Biochemist: The target is a DUF2283 domain-containing protein from a Euryarchaeota archaeon: MMVWIELEDVVQLRIRMLLEIKPGLDIEYSIQEGNWALLTLKDGSRLIGFEFLESSDSWTRPDALLQYYEPADDGFYVGIIIPSSVLEDFKDMIFSIEEFPVTLLTYEDINIEGLVTV

The starting nanobody, numbered sequentially rather than by an antibody scheme, is: QVQLQESGGGLVQAGDSLRLSCAASGRTSIDYILGWFRQAPGKEREFVAGINWTSGSKHYADFVKGRFTISRDNVKNTVYLQMNSLKPEDTAVYYCAAFPVLDFFLPNYEQVYWGQGTQVTVSS

The two are predicted to dock like this:
């Protein structure tokens, strides 16, 4: 049975998954204009990195590549979570720049795809 | 619940090539890197190379960039480490490992799945 799921609910599920792996992690999030979310991951006061939870269209925003690249280039963890339906187009954008040091996941990879219809 | 089975170690001469294999089984519902660590006598284990299980993104330690190549066979769920231009300082036990991507940035090896290790010896 397909179930509609809101971006905020996906964020909460992702936070739970991250805390299962790293229970002491401090995670803050913000829902962004354009229907995407930014998760900020810290260990105490130390910045670990970010996760970008993208929707079907949000990743096409003009500043997306810069938002991913700058923290990754500075050595922070960057995870990008994209709907499976746009994965190939997203890869074309990301890999038009040589080896791009980010972690790329689909909603299916985090067990969400079966719960959301777009 | 990941199980790892590795092969391909051995004794080679400096300048030779060698390919390590790691067959993975089980399901991953979270973001894991499948890859290789090595440990020389008297040293700590160090990361060599890894590949995200589900996305295929590749990661290399600085000391092996350009000489070692990691690849994946999706049909066999097998990861390969191609080691070229081997040097005596590459001598170590090489371990296949599966670990959460975040362990790369904030180590917590308590959730790491390890293979039994395969010896690589490079003589001069």
């Amino acid at each position: 049975m397909m179930v509609w799921i809101e971006l905020e609910d996906v964020v909460q599920l992702r936070i739970r998954m991250l805390l299962e792996i790293k229970p002491g992690l401090d995670i803050e999030y913000s829902i962004q204009e354009g229907n995407w979310a930014l998760l900020t991951l810290k260990d105490g006061s130390r910045l670990i990195g970010f996760e970008f939870l993208e929707s079907s269209d949000s990743w096409t925003r003009p500043d997306a590549l810069l938002q991913y690249y700058e923290p990754a280039d500075d050595g922070f963890y960057v995870g990008i979570i994209i709907p499976s339906s746009v994965l190939e187009d997203f890869k074309d954008m990301i890999f038009s720049i040589e080896e791009f040091p980010v972690t790329l996941l689909t909603y299916e990879d985090i067990n969400i795809e079966g719960l959301v219809t777009v | 619940q990941v199980q790892l089975q590795e092969s391909g170690g051995g004794l080679v001469q400096a300048g030779d090539s060698l390919r390590l294999s790691c067959a993975a089984s089980g399901r991953t519902s979270i973001d894991y890197i499948l890859g290789w660590f090595r440990q020389a006598p008297g040293k700590e284990r160090e990361f060599v190379a890894g590949i995200n299980w589900t996305s295929g993104s590749k990661h290399y330690a600085d000391f092996v960039k350009g000489r070692f190549t990691i690849s994946r066979d999706n049909v066999k769920n097998t990861v390969y480490l191609q080691m070229n231009s081997l040097k005596p300082e590459d001598t170590a036990v090489y371990y296949c490992a599966a670990f959460p991507v975040l362990d790369f940035f904030l180590p917590n090896y308590e959730q790491v799945y390890w293979g039994q290790g395969t010896q690589v010896t490079v003589s001069s």

Where do they meet?

Structural biologist: All structures and outcomes here are computed, not measured. The binder's CDR3 lies against the target's loop residues Lys22 and Phe76, helical Ile21, and strand residues Leu41, Asp43, Ile48 and Tyr77. CDR1 touches the target's Ile21, Thr103 and Leu105, while CDR2 grazes its Thr103 and Leu104. Each mutant is compared with the template, the best design so far.

Biochemist: Does p.Pro100Val + p.Leu106Asn + p.Gln111Val help or harm binding?

Structural biologist: It harms predicted binding greatly, leaving no reliable pose. In the template, these CDR3 positions touch the target's Glu20 and Ile21 and, through the binder's Leu106, its Lys22, Asp43 and Ile48. Polar asparagine may replace that leucine poorly, but the replacements cannot be separated.

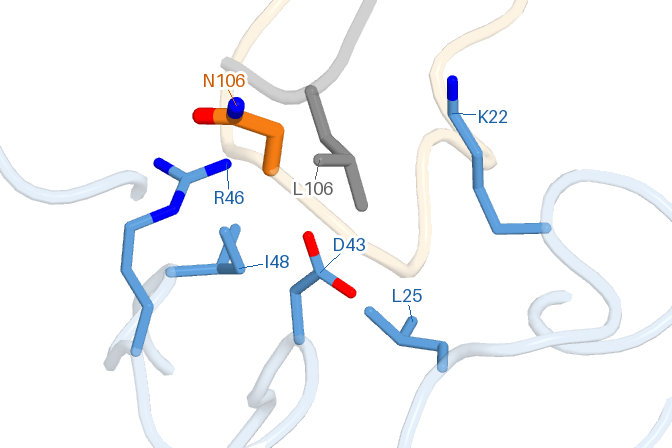
The p.Leu106Asn replacement overlaid on the template's pose near target Lys22, Asp43 and Ile48, with the old side chain gray, the new orange and the target blue. Here and below, any dashes link polar atoms that lie close in one sampled model; a bond that most other predictions lack is treated as absent in the text.

Biochemist: Is p.Asn52Asp + p.Ser55Gly + p.Phe105Leu + p.Pro107Leu better, worse or a tie?

Structural biologist: Worse, by prediction, with an uncertain pose. The binder's Asn52, Ser55 and Pro107 only brush the target, but its Phe105 rests on the target's Phe76 and Tyr77. Losing that aromatic ring is a plausible cause.

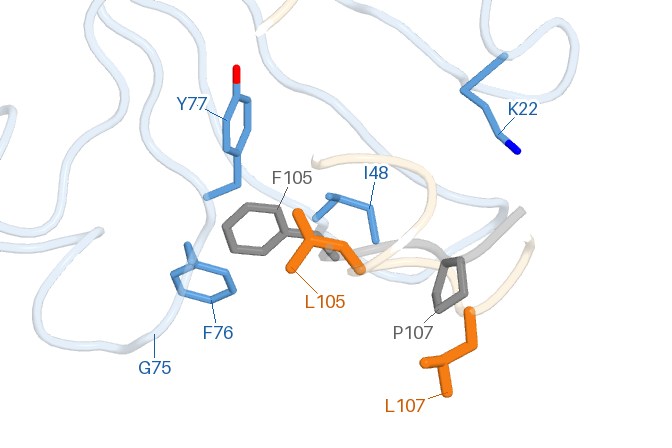
The p.Phe105Leu + p.Pro107Leu replacements with target Lys22, Phe76 and Tyr77.

Biochemist: Is p.Asn52Glu + p.Ser55Thr + p.Asp103Ser + p.Leu106Phe worth synthesizing for tighter binding?

Structural biologist: No, it is predicted to bind worse and finds no convincing pose. Besides changing two lightly engaged CDR2 residues, it removes the binder's Asp103 salt bridge to the target's Lys22 and puts a bulky ring beside that lysine. Either could contribute.

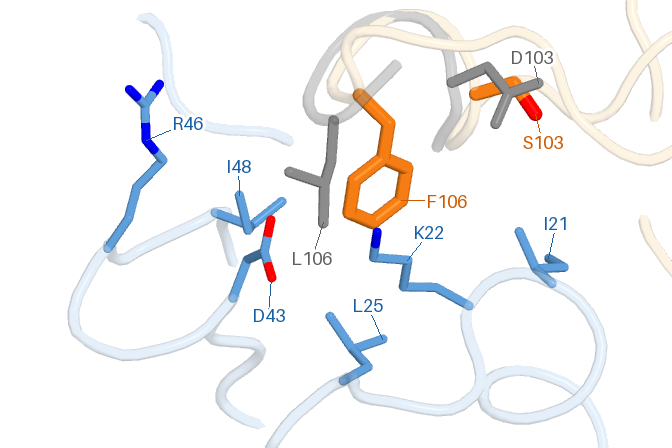
The p.Asp103Ser + p.Leu106Phe replacements with target Lys22, Asp43 and Ile48.

Biochemist: What follows from p.Ser29Ala + p.Leu102Asp + p.Phe105Tyr?

Structural biologist: Decline, a steep predicted one, without a trustworthy pose. The binder's Ser29 is peripheral and position 105 stays aromatic, so I suspect position 102. Leucine there packs against the target's Lys22, Leu41 and Tyr77, and burying a carboxylate instead is usually costly.

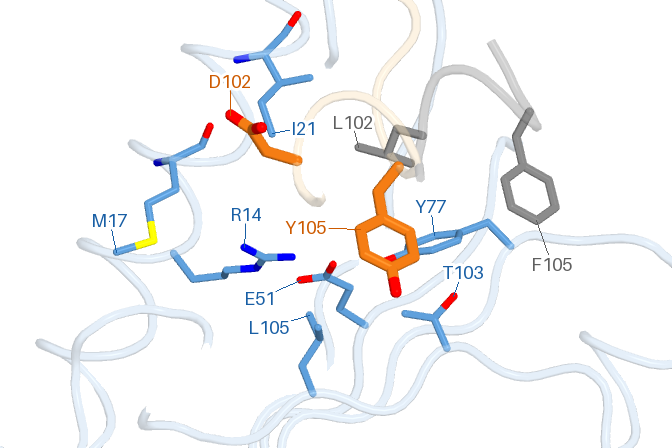
The p.Leu102Asp + p.Phe105Tyr replacements overlaid on the template's pose, with target Met17, Ile21 and Tyr77.

Biochemist: Does p.Ser55Gly alone improve recognition of the target?

Structural biologist: Yes, predicted recognition improves, and this becomes the template. Glycine, like serine, only grazes the target's Leu104, but the pose shifts, perhaps through added CDR2 flexibility. The binder's Asp31 gains a salt bridge to the target's Arg14, and its Ile30 leaves the target's Ile21 for Asp109 and Ile110. The binder's Leu106 loses its hold on the target's Lys22.

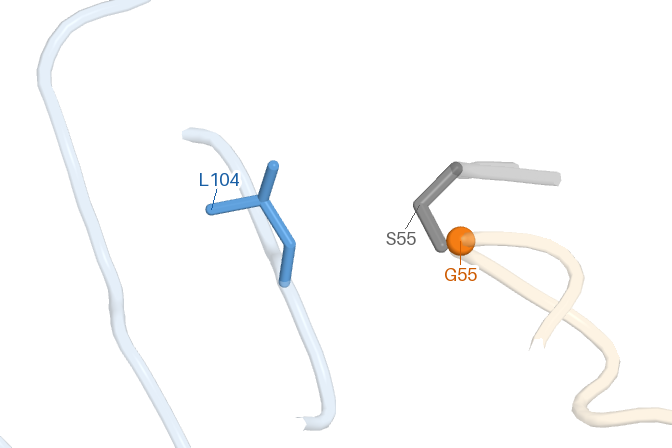
The p.Ser55Gly replacement beside target Leu104.

Biochemist: Does p.Ile30Asn + p.Phe105Tyr + p.Asn108Asp help or harm?

Structural biologist: It helps in the prediction, and all three carry forward. In CDR1, Asn30 trades isoleucine's broader packing for a hydrogen bond to the target's Asp109. In CDR3, Tyr105 keeps the target's Phe76 and Tyr77 and bonds through its backbone to Arg46, while the previously unengaged position 108 forms a salt bridge with the target's Lys22. The pose shifts, restoring the binder's Leu106 backbone bond to that lysine. No single replacement can claim the gain.

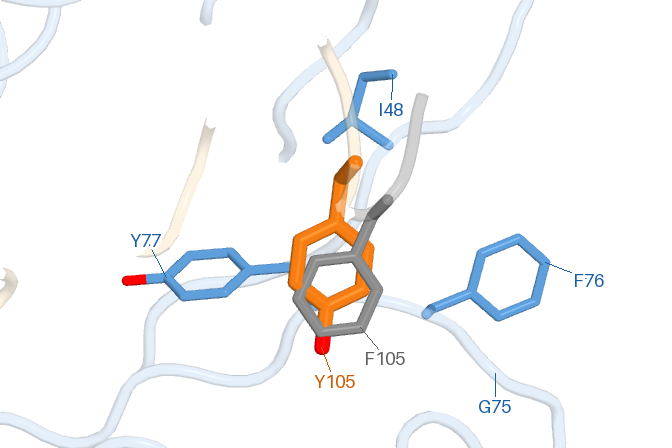
The p.Phe105Tyr replacement with target Gly75, Phe76 and Tyr77.

Biochemist: How would you tag p.Asp103Leu: better, worse or tie?

Structural biologist: Far worse, as modelled. Leucine packs on the target's Ile21 but gives up the salt bridge to Lys22, and the binder's Leu102 and Leu106 also lose contacts with that lysine. New hydrogen bonds from CDR2 do not compensate. A hydrophobic side chain here seems to unsettle the neighboring loop.

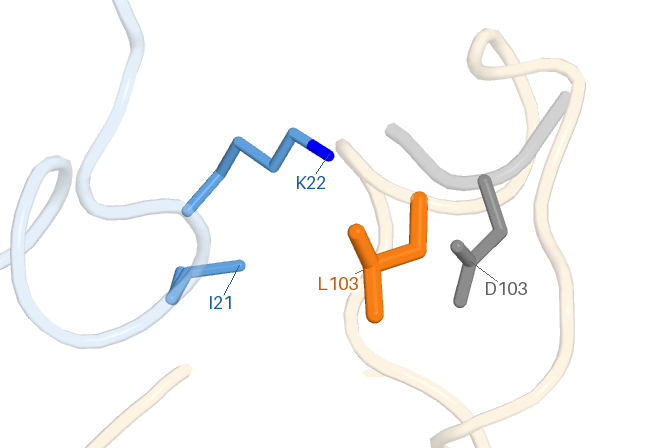
The p.Asp103Leu replacement with target Ile21 and Lys22.

Biochemist: Would p.Asp31Glu + p.Thr54Ser + p.Gly55Thr + p.Leu106Ala be worth making?

Structural biologist: Yes, likely: predicted binding improves, making this the template. CDR2 now grips the target's edge, with Ser54 bonding to the target's Leu104 backbone and Thr55 to its Val102 backbone while packing along Val102 to Leu104. Short hydroxyl side chains suit such exposed backbone. The binder's Glu31 keeps the bridge to the target's Arg14, and its Ala106 keeps the backbone bond to the target's Lys22, now touching Ile48. CDR2 may explain the gain, though nothing isolates it.

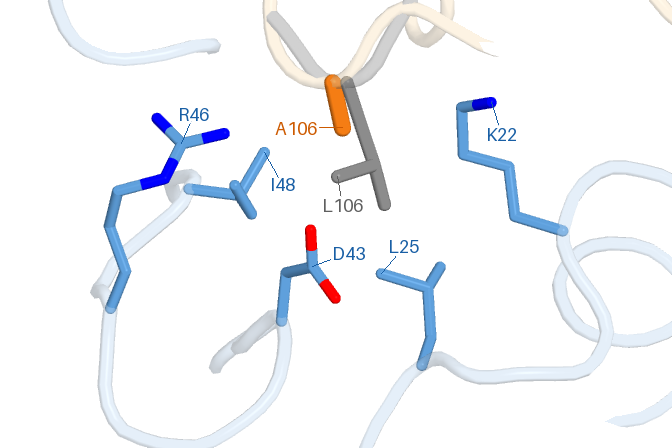
The p.Leu106Ala replacement with target Lys22, Leu25, Asp43 and Ile48.

Biochemist: A verdict on the consequence of p.Asp103Asn?

Structural biologist: None, or nearly none, is predicted, so the template keeps aspartate. Asparagine loses the salt bridge to the target's Lys22 and merely brushes Ile21. The bridge therefore looks dispensable in this template, and leucine's earlier penalty may reflect its size or hydrophobicity more than the missing charge.

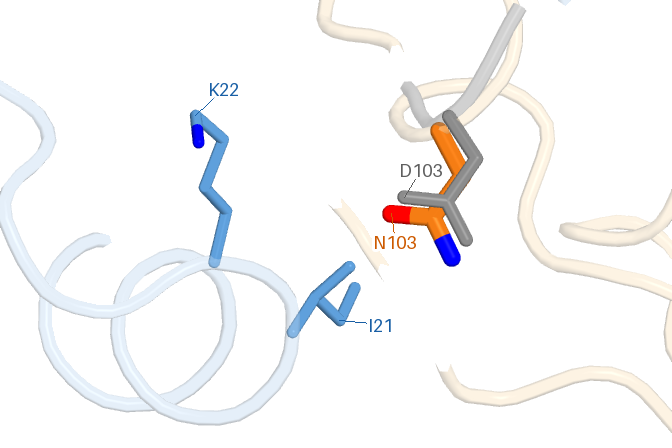
The p.Asp103Asn replacement with target Ile21 and Lys22.

Biochemist: Does p.Ser54Ile + p.Tyr105Val improve recognition?

Structural biologist: No, predicted recognition worsens sharply. The binder's Ile54 has no hydroxyl and loses the bond to the target's Leu104 backbone, and neighboring Asn52 and Thr55 lose hydrogen bonds too. The binder's Val105 still touches the target's Tyr77 and picks up Ile48, but no longer reaches Phe76. Both patches suffer, so blame is hard to assign.

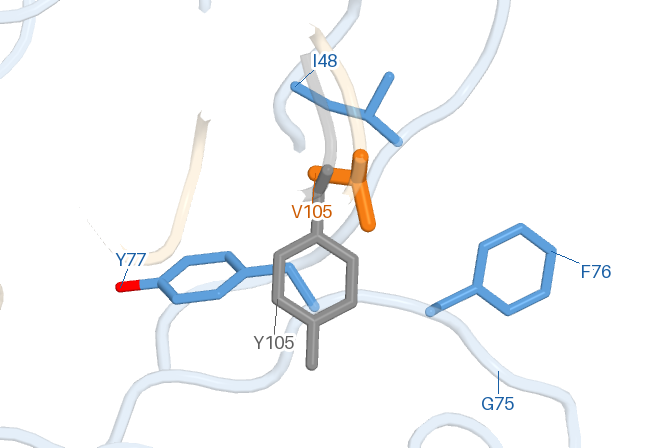
The p.Tyr105Val replacement with target Ile48, Phe76 and Tyr77.

Biochemist: Plainly, does p.Pro100Ala + p.Val112Ala help or harm?

Structural biologist: It is predicted to help, and becomes the template. The contacts do not explain why. In CDR3, Ala100 touches the target's Ile21 less than proline does, position 112 has no lasting contact either way, and Asp108 loses its bridge to the target's Lys22.

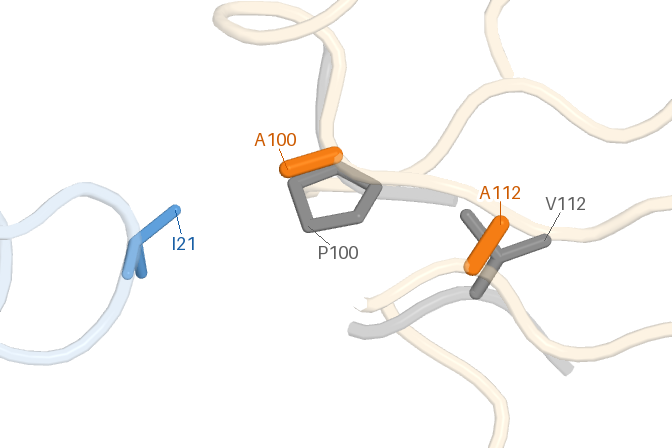
The p.Pro100Ala + p.Val112Ala replacements, shown with target Ile21.

Biochemist: Better, worse or tie for p.Leu102His + p.Ala106Met?

Structural biologist: Much worse in the prediction, with no dependable pose. Histidine brings a polar ring where the binder's Leu102 meets the target's Leu41 and Tyr77. Methionine adds length near the target's Ile48, although leucine fits there in earlier templates, which makes position 102 the likelier cause.

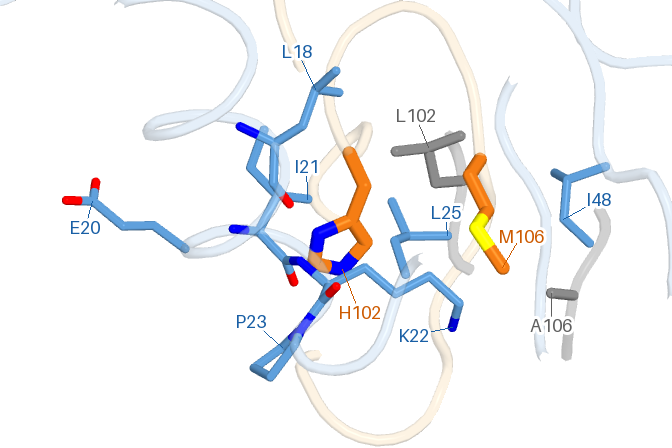
The p.Leu102His + p.Ala106Met replacements overlaid on the template's pose, with target Ile21, Lys22 and Ile48.

Biochemist: Is p.Glu31Asp + p.Tyr105Phe + p.Ala106Pro worth synthesizing?

Structural biologist: No, it is expected to bind far worse. The binder's shorter Asp31 loses the bridge to the target's Arg14, although aspartate makes it in earlier templates. Its Phe105 retains the aromatic packing. Its Pro106 touches the target's Arg46 but loses Ile48 and the backbone bond to Lys22, possibly because proline lacks an amide hydrogen and constrains the loop.

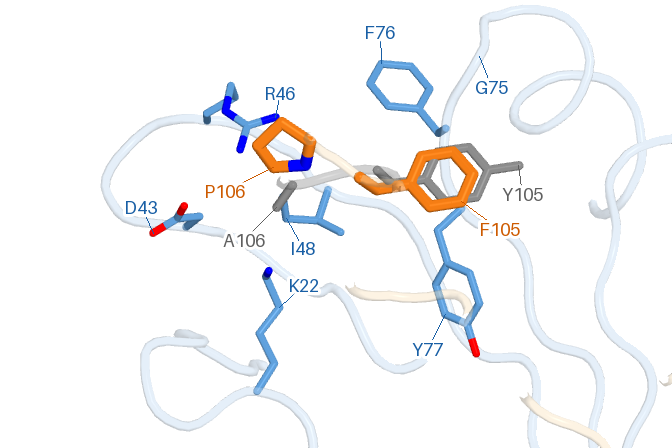
The p.Tyr105Phe + p.Ala106Pro replacements with target Lys22, Arg46, Phe76 and Tyr77.

Biochemist: And p.Arg27Gln + p.Asn52Lys + p.Ser57Glu?

Structural biologist: Decline, and the predicted drop is large. Position 27 in CDR1 makes no lasting contact. In CDR2, Glu57 gains packing on the target's Pro101, but Lys52 forfeits asparagine's hydrogen bond to the target's Thr103. Long, charged side chains may suit this largely uncharged stretch poorly.

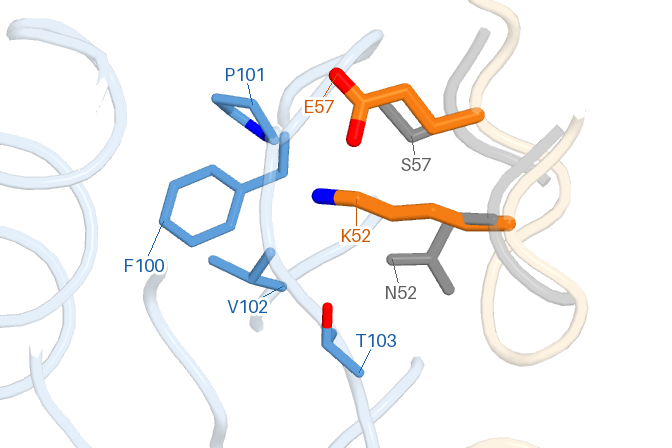
The p.Asn52Lys + p.Ser57Glu replacements with target Phe100, Pro101, Val102 and Thr103.

Biochemist: Is recognition improved by p.Asn30Arg + p.Thr55Trp + p.Leu102Gln?

Structural biologist: No, modelled recognition is far poorer and the pose unresolved. Three contacts are at stake: the binder's Asn30 bonds to the target's Asp109, its Thr55 nestles against the target's Phe95 and Val102 to Leu104, and its Leu102 covers the target's Leu41 and Tyr77. Tryptophan may be too large and glutamine too polar.

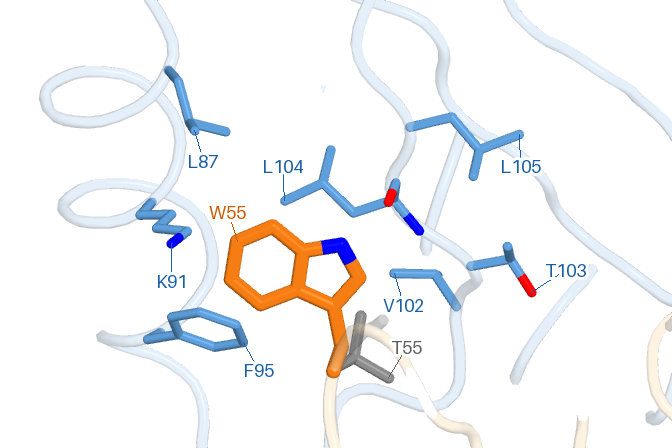
The p.Thr55Trp replacement overlaid on the template's pose, with target Phe95, Val102, Thr103 and Leu104.

Biochemist: Does p.Ser54Thr + p.Thr55Tyr + p.Leu102Asp + p.Asp103Glu help or harm?

Structural biologist: It harms predicted binding severely, and no credible pose emerges. The changes at binder positions 54 and 103 are conservative. Tyrosine, however, could disrupt CDR2's bonds to the target's Val102 and Leu104 backbone, and aspartate again puts charge where leucine packs on the target's Leu41 and Tyr77.

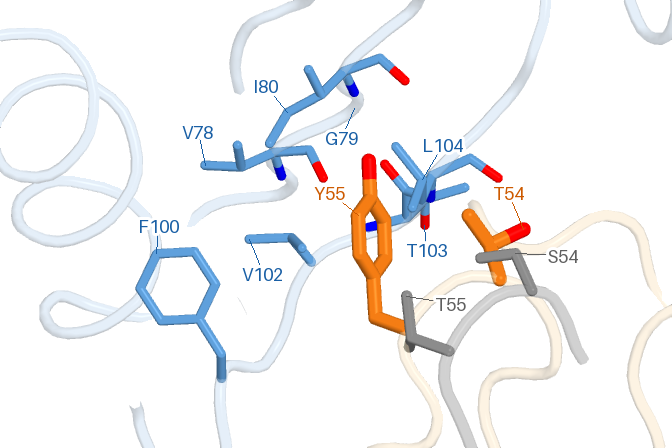
The p.Ser54Thr + p.Thr55Tyr replacements overlaid on the template's pose, with target Phe100, Val102, Thr103 and Leu104.

Biochemist: What tag fits p.Arg27Lys + p.Leu102Ser + p.Ala106Ser?

Structural biologist: Worse, by a wide predicted margin, with the pose in doubt. The binder's Arg27 has no stable contact to lose. The serines put small polar groups where the template meets the target's Leu41, Tyr77 and Ile48, probably leaving that hydrophobic surface poorly covered.

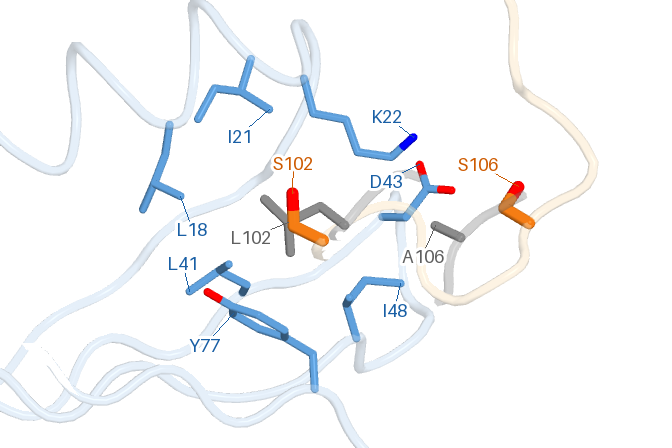
The p.Leu102Ser + p.Ala106Ser replacements overlaid on the template's pose, with target Leu41, Ile48 and Tyr77.

Biochemist: Which design comes out best overall?

Structural biologist: The template carrying p.Ile30Asn + p.Asp31Glu + p.Thr54Ser + p.Ser55Thr + p.Pro100Ala + p.Phe105Tyr + p.Leu106Ala + p.Asn108Asp + p.Val112Ala. It is predicted to bind far better than the start, with a confidently modelled interface: QVQLQESGGGLVQAGDSLRLSCAASGRTSNEYILGWFRQAPGKEREFVAGINWSTGSKHYADFVKGRFTISRDNVKNTVYLQMNSLKPEDTAVYYCAAFAVLDFYAPDYEQAYWGQGTQVTVSS

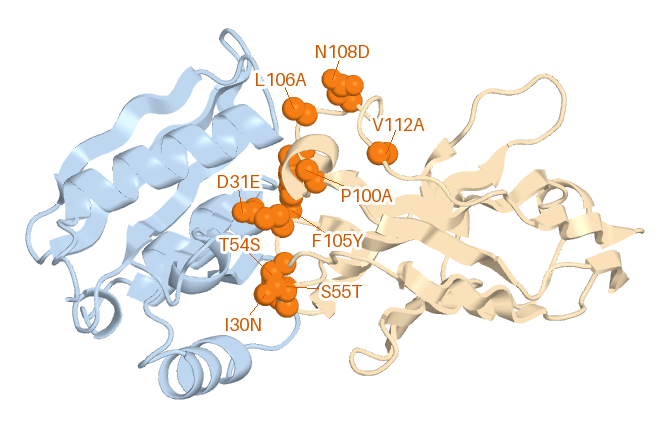
The whole final complex, with the target pale blue, the binder pale orange and side chains that differ from the start as orange spheres.

Biochemist: So what does this target want from a binder?

Structural biologist: The predictions favor a hydrophobic CDR3 core flanked by polar contacts. The binder's Val101 and Leu102 cover the target's Tyr77, with Leu102 also reaching Leu41. An aromatic ring at binder position 105 spans the target's Phe76 and Tyr77. Near the target's Lys22, binder position 106 does well with alanine and its backbone bond, while position 103 accepts aspartate or asparagine.

In CDR2, they favor compact polar side chains, Asn52, Ser54 and Thr55, bonding along the target's Val102 to Leu104. In CDR1, Asn30 meets the target's Asp109 and Glu31 its Arg14.

On the binder, they argue against leucine at 103, the one penalty shown by a lone replacement. More tentatively, since these come only in combinations, avoid polar or charged residues at 102, loss of the ring at 105, proline at 106, and bulky or long charged side chains in CDR2.